Mutating a minibinder against an Actinoplanes RICIN domain

A phenylalanine, presented on a strand among loops rich in small and polar residues, is the most distinctive feature of the site considered here. It belongs to the target, a RICIN domain-containing protein from Actinoplanes, and the binder is a helical miniprotein of 63 residues. All structures and binding outcomes that follow are computed, and none has been measured.

Target sequence: MVPPAADRVGRILGVGGLCLDLNGAVAVDDNHIQVFTCNDTAAQRWTVAADGTLRVMGKCAVAADDGTVRITGCDGRPAAQWRAGGNGTLLQLATGDCLTDPGSGTRSGTGVRIEDCSGAERQRWQLP

Starting binder sequence: MTEREKILAEFKRFLEETKGLSKKEFLIELNPFANKYRDEEEQEIYLEFAEALAEELEKRPEN

Folding the sequences together gives this model.
Amino acid sequence: MVPPAADRVGRILGVGGLCLDLNGAVAVDDNHIQVFTCNDTAAQRWTVAADGTLRVMGKCAVAADDGTVRITGCDGRPAAQWRAGGNGTLLQLATGDCLTDPGSGTRSGTGVRIEDCSGAERQRWQLP
Amino acid sequence: MTEREKILAEFKRFLEETKGLSKKEFLIELNPFANKYRDEEEQEIYLEFAEALAEELEKRPEN
């Protein structure tokens, strides 16, 4: 049995020191998640919840069919389940894929994706 | 002109240019617009106006 973790609140840092960020700070369903210059705003304040969700501005991060990561209401769907790996990965449980910055930390404003887990630094995240 | 006044004018122009877009179309256009505001002062000002966007978007059709 994996013991439940307490909710942890703070920034999620990717390679290159960019922060996981809600596009435009607009908490509307189907809006996408990106990496962006760290700015200490609500759009970058994540709850890594004990129930396995990643939350921002009252919404849950969900893997979409096209490989992007978006927000939706926190309705318990499997595409909203994430697990932190031992090497800094964030595993999406429904797909078995890893949260990825396709720009490898070089470009603020790059939409994040789920991609096959490879161990690359662009798939490593520092959680609160 | 202050930085705040400049950003407000850009914000109003963006809203006018995207008038009539669906929620989905608007969010696509929002990405490059919002990403222009990179430094701390610009982001703080942008975020004051972004709260109003969520309210406006709730009124738009999904597609």

The binder faces the target with its second and third helices and the loop between them. Each trial makes one mutation in the running best, which is initially the starting design.

The first trial changes binder Ala34 to Gly in the second helix, where the methyl group only grazes target Gly24. The prediction is that binding stays about the same. Glycine makes no lasting contact with the target, which suggests that the methyl contributes little. The starting design is retained.

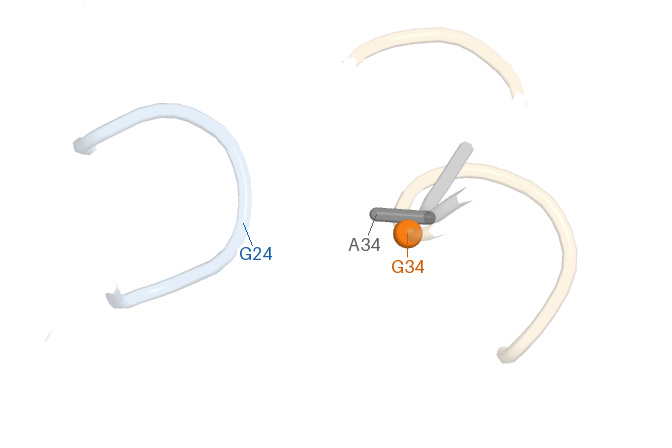
Binder Ala34 to Gly beside target Gly24, with the old side chain in gray, the new in orange and target residues in blue. Throughout, dashed lines are the polar contacts of just the one model drawn; the discussion ignores those that don't recur across predictions.

On the third helix, binder Gln43 lies against target Asn39 and hydrogen bonds to it. For Gln43 to His, the computed change in binding is negligible. Histidine reproduces both interactions, so one polar side chain apparently stands in for the other, and the mutation is not kept.

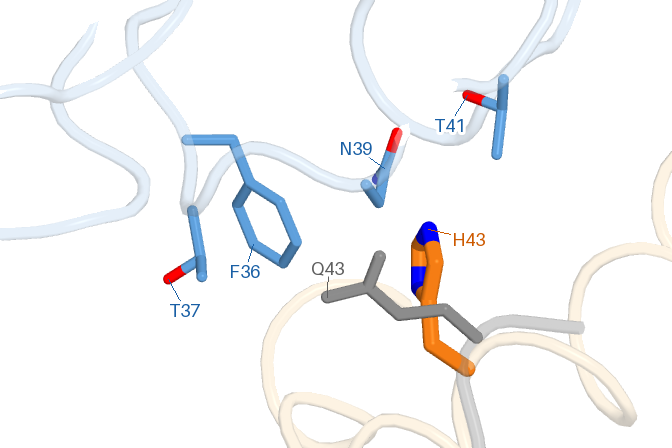
Binder Gln43 to His, with target Phe36, Thr37, Asn39 and Thr41.

The next mutation is binder Leu27 to Arg, at a second-helix position that rests against target Asn31. When it is modelled, the complex is destabilized. No reliable pose emerges, so the new contacts are unknown, but a long, charged side chain may fit poorly where a compact hydrocarbon sat. Leucine stays.

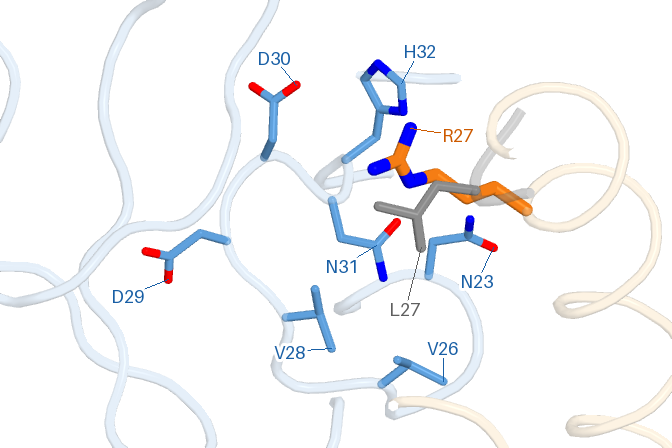
Binder Leu27 to Arg, with target Asn23, Val26 and the stretch from Val28 to His32.

Binder Leu57, on the third helix, makes a hydrophobic contact with target Val28. With Leu57 to Val in place, predicted binding is stronger than for the running best. Valine touches the same residue, so the contacts alone do not explain the gain, although the shorter side chain may fit more comfortably. Val57 is carried forward.

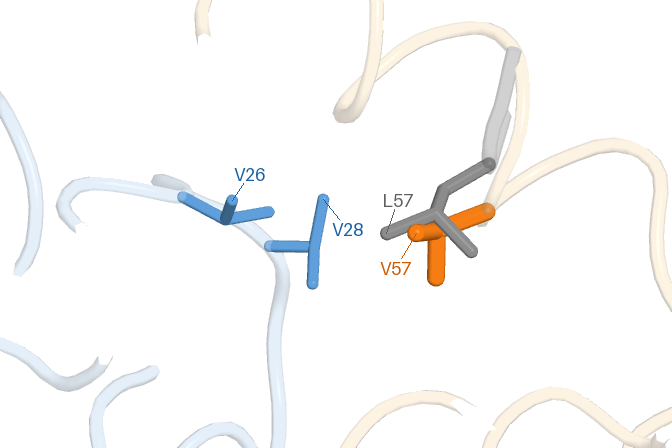
Binder Leu57 to Val, with target Val26 and Val28.

Binder Tyr46, also on the third helix, lies over target Gly24 and hydrogen bonds to its backbone. The model indicates that Tyr46 to Asn impairs binding. Asparagine has no persistent contact with the target. Binder Ala50 picks up target Ala25, but binder Leu30 leaves target Gly24, and hydrogen bonds are lost from the binder's Leu27 backbone to target Asn23 and from binder Gln43 to target Asn39. Asparagine is probably too short to replace the ring, and the mutation is dropped.

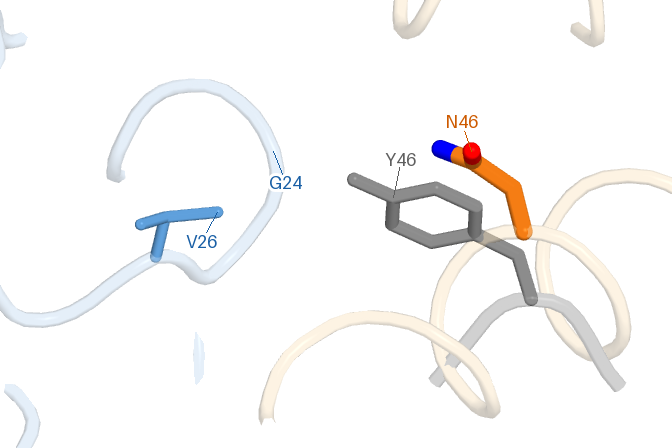
Binder Tyr46 to Asn, with target Gly24 and Val26.

Binder Tyr46 to Glu replaces the same ring and its bond to target Gly24 with a flexible acid. This binder is predicted to be looser than the running best. Glutamate merely brushes target Gly24, Ala25 and Thr41. Binder Arg38 gains a salt bridge to target Asp21 and contact with target Phe36, while binder Gln43 loses its bond to target Asn39 and takes over from binder Leu47 against target Thr41. Both replacements suggest that the exposed backbone of a glycine is best covered by a broad ring with a hydroxyl group. Tyrosine stays.

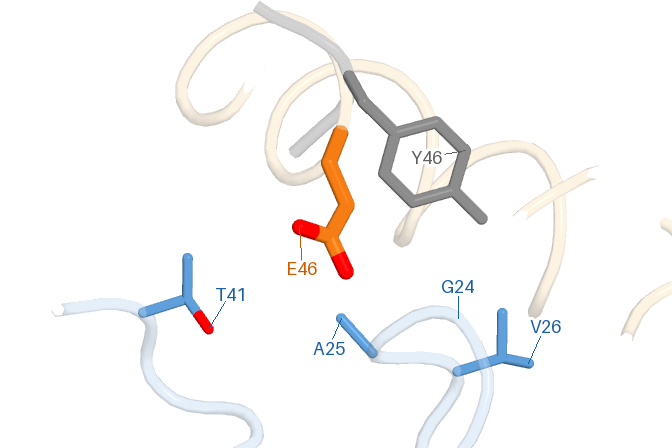
Binder Tyr46 to Glu, with target Gly24, Ala25, Val26 and Thr41.

In the running best, binder Leu27 contacts target Val28 and Asn31, and its backbone hydrogen bonds to target Asn23. Leu27 to His is expected to weaken binding greatly. The variant cannot be placed with confidence, and it is discarded. A rigid, polar ring may be a poor match for the surface that leucine covers.

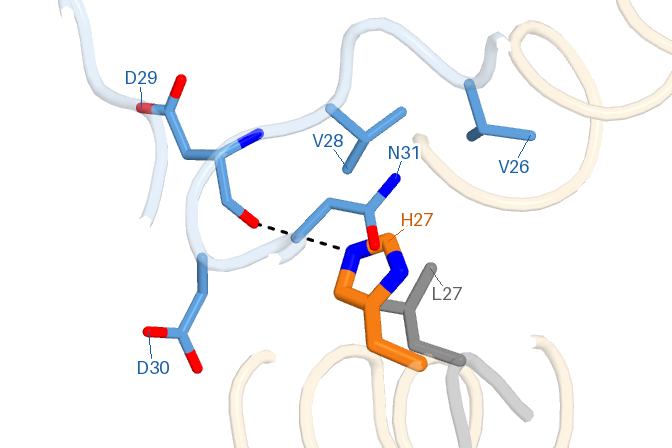
Binder Leu27 to His, with target Val26, Val28, Asp29, Asp30 and Asn31.

Binder Ala34 to Ile puts a branched side chain where the methyl sits at the edge of target Gly24. The computed change is a decrease in binding, with no dependable pose. Since glycine is tolerated and isoleucine is not, the position probably has little room to spare. Alanine remains.

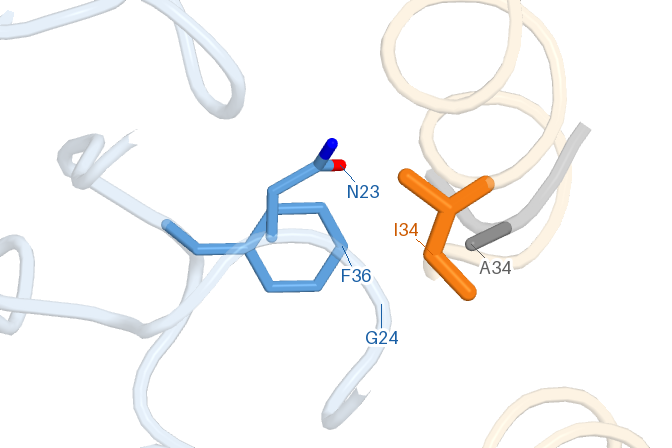
Binder Ala34 to Ile, with target Asn23, Gly24 and Phe36.

Binder Leu27 to Thr shortens the side chain that meets target Val28 and Asn31 and gives it a hydroxyl. In the model the complex becomes less stable, and its pose is uncertain. Threonine may lack the reach and nonpolar surface of leucine, which is retained.

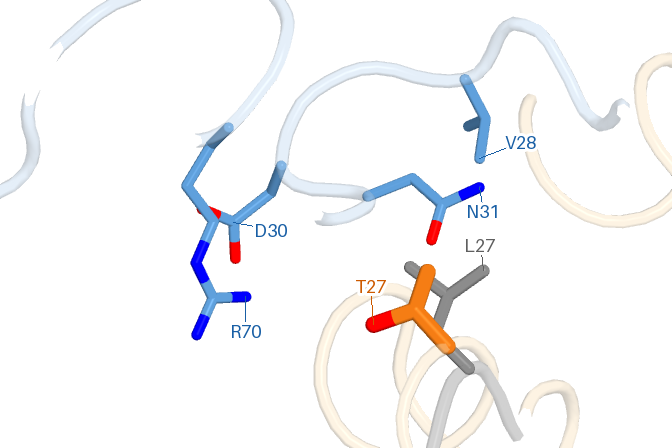
Binder Leu27 to Thr, with target Val28, Asp30, Asn31 and Arg70.

One turn along the second helix, binder Leu30 covers target Gly24 and Val26. With Leu30 to Thr, predicted binding is weaker than for the running best. There is no trustworthy pose to inspect, but a small polar residue would plausibly leave this nonpolar patch partly uncovered. The mutation is set aside.

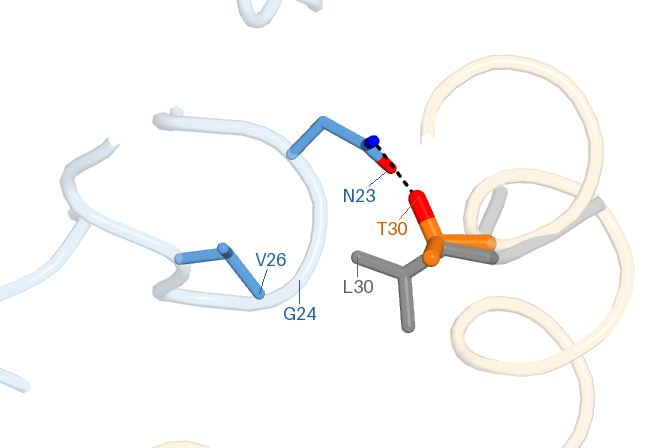
Binder Leu30 to Thr, with target Asn23, Gly24 and Val26.

Binder Leu27 to Val keeps a pure hydrocarbon at the position facing target Val28 and Asn31. The calculation points to impaired binding and gives no convincing pose. Hydrophobicity alone therefore seems insufficient, and leucine's length and shape probably matter too. The running best is unchanged.

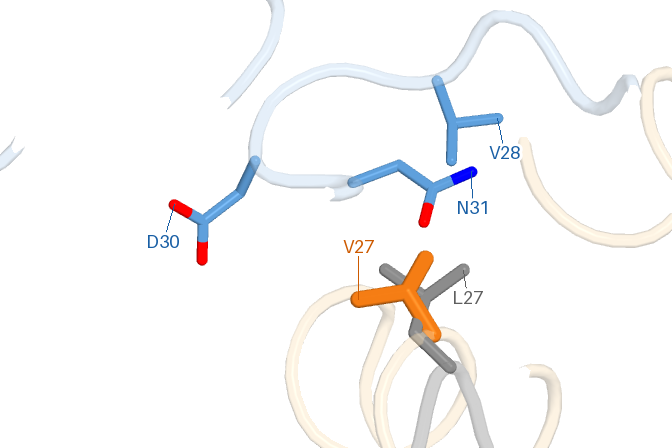
Binder Leu27 to Val, with target Val28, Asp30 and Asn31.

Binder Arg38, in the connecting loop, hydrogen bonds to target Ser108 in the starting design but only skims target Phe36, Thr37 and Ser108 in the running best. Arg38 to Glu gives a binder predicted to be far tighter. Glutamate settles against target Phe36 and hydrogen bonds to target Ser108, although binder Gln43 loses its hold on target Asn39. The shorter side chain likely seats against the phenylalanine better than arginine does. Glu38 is carried forward.

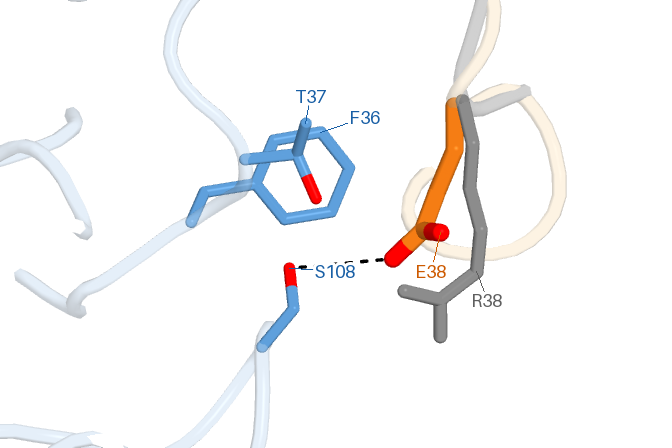
Binder Arg38 to Glu, with target Phe36, Thr37 and Ser108.

Binder Leu27 to Glu introduces an acid where leucine touches target Asn31 and bonds through its backbone to target Asn23. The expectation is that binding weakens sharply. No pose is well defined, and the mutation is rejected. Nearby target Asp29 and Asp30 might repel the acid, but since positive, polar and smaller residues also fare worse, the common cause is probably the loss of leucine's fit.

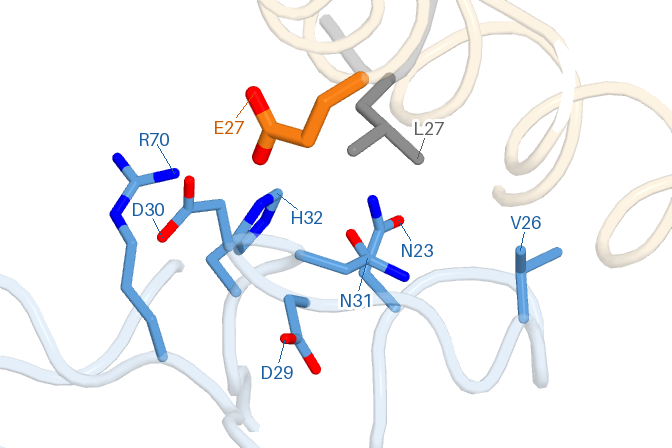
Binder Leu27 to Glu, with target Asn23, Val26, Asp29 to His32, and Arg70.

Binder Glu38 to Met removes the charge from the residue that meets target Phe36 and bonds to target Ser108. The computed binding is essentially unchanged. Methionine lies against target Phe36 and Thr41, with a backbone hydrogen bond to target Asn39. Elsewhere, binder Lys23 bonds to the backbone of target Asp29, binder Leu27 and Asp39 gain contact with target Val28 and Phe36 respectively, and binder Asn31 loses its bond to target His32. Negative charge thus appears dispensable, and contact with the phenylalanine may be what both residues offer over arginine. Glu38 stays.

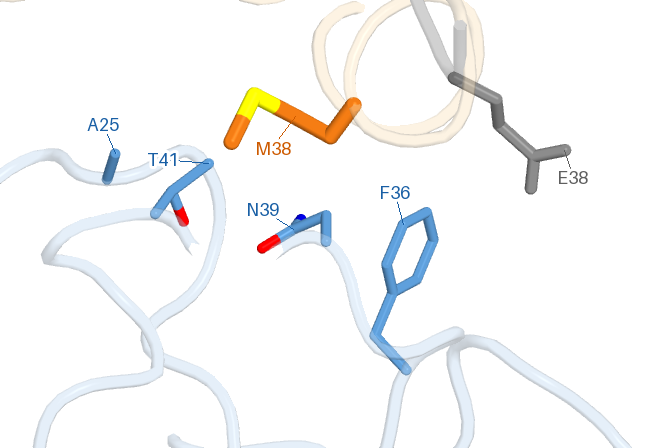
Binder Glu38 to Met, with the old binder laid onto the new pose, beside target Ala25, Phe36, Asn39 and Thr41.

On the second helix, binder Asn35 hydrogen bonds to target Gln34 and leans on target Phe36. When Asn35 to Glu is modelled, the complex is strongly destabilized. Glutamate keeps the ring contact but not the bond, and binder Asn31 loses its bond to target Asn23 and its packing against target Asn23 and His32. New contacts from binder Lys23 to target Asp29 and binder Gln43 to target Asn39 do not compensate. The longer side chain, unable to donate a hydrogen bond, probably disrupts a shared polar network. Asparagine is kept.

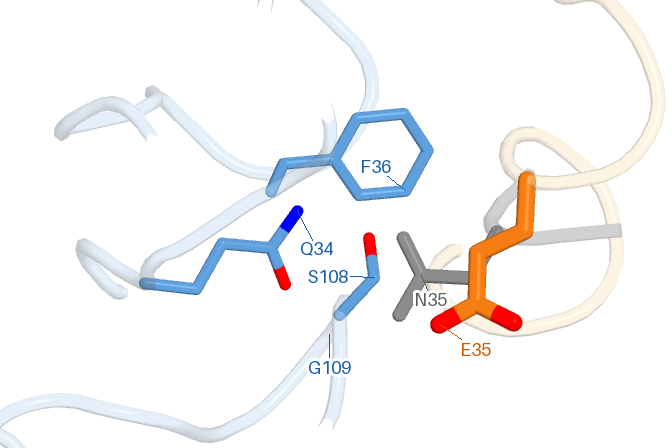
Binder Asn35 to Glu, with target Gln34, Phe36, Ser108 and Gly109.

Binder Asn31 hydrogen bonds to target Asn23, His32 and Gln34, and also nestles against that asparagine and histidine. With Asn31 to Leu in place, predicted binding is much weaker than for the running best, and the pose is unresolved. Leucine is similar in size but its side chain forms no hydrogen bonds, so it would likely leave these polar groups unpaired. The mutation is not adopted.

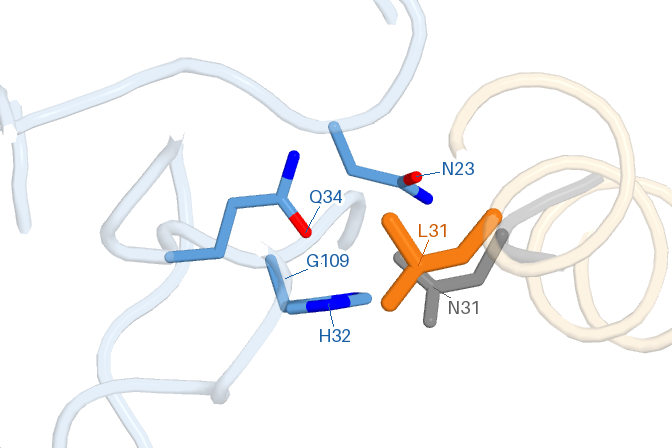
Binder Asn31 to Leu, with the variant laid onto the earlier design's pose, beside target Asn23, His32, Gln34 and Gly109.

Binder Gln43 now makes only glancing contact with target Phe36, Asn39 and Thr41. For Gln43 to Ala, the model reports improved binding. Alanine sits against target Asn39, as now does binder Glu40. Histidine made no difference while this position still held a hydrogen bond; with that bond gone, a small side chain may let the helix approach more closely. Ala43 is carried forward.

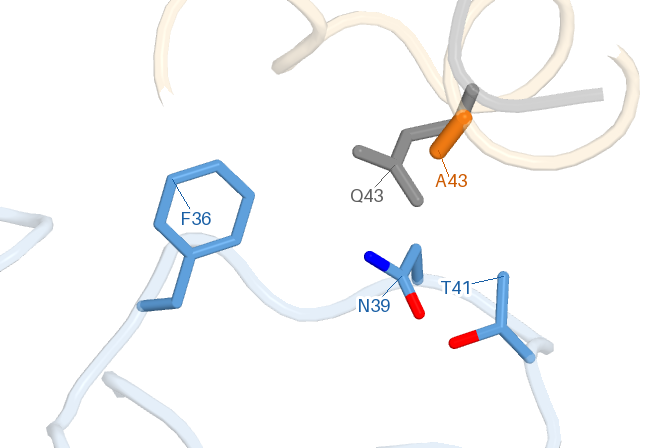
Binder Gln43 to Ala, with target Phe36, Asn39 and Thr41.

Its neighbour, binder Glu44, scarcely reaches target Thr41. Glu44 to Lys yields a binder predicted to be tighter than the running best. Lysine lies along target Asp40 and forms a salt bridge with it, and binder Leu47 gains contact with target Ala25. Replacing a like charge with a complementary one is the probable reason, and Lys44 is kept.

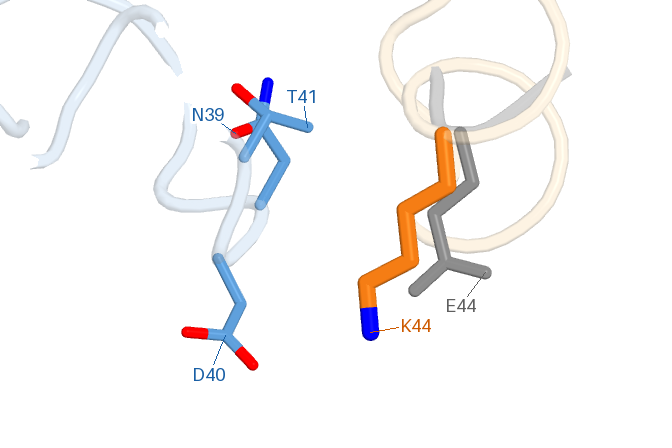
Binder Glu44 to Lys, with target Asn39, Asp40 and Thr41.

The best design overall combines Leu57 to Val, Arg38 to Glu, Gln43 to Ala and Glu44 to Lys. It is predicted to bind far better than the starting design, with a confidently modelled interface.

Final binder sequence: MTEREKILAEFKRFLEETKGLSKKEFLIELNPFANKYEDEEEAKIYLEFAEALAEEVEKRPEN

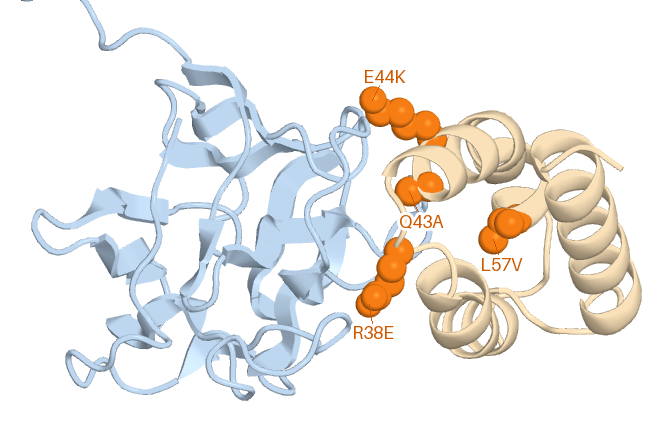
The whole final complex, with the target in pale blue, the binder in pale orange and the side chains that differ from the start as orange spheres.

Against this target, the predictions favor a polar centre with closely fitted packing around it. Binder Asn31 and Asn35 supply short amides that hydrogen bond to target Asn23 and Gln34. Binder Leu27 fits against target Asn31, binder Leu30 covers target Gly24 and Val26, and binder Tyr46 offers a ring and a hydrogen bond to target Gly24. Binder position 38 does best with a flexible side chain that lies on target Phe36, whether glutamate or methionine. On the third helix, the models prefer alanine at 43 against target Asn39, lysine at 44 opposite target Asp40, and valine at 57 against target Val28.

The predictions argue against replacing the binder's Leu27, shortening Leu30 or Tyr46, adding bulk at 34, or keeping arginine at 38. They are especially unfavorable to leucine at 31 and glutamate at 35. Like charges remain between binder Glu40 and target Asp40 and between binder Glu58 and target Asp29, and whether removing them would help is untested.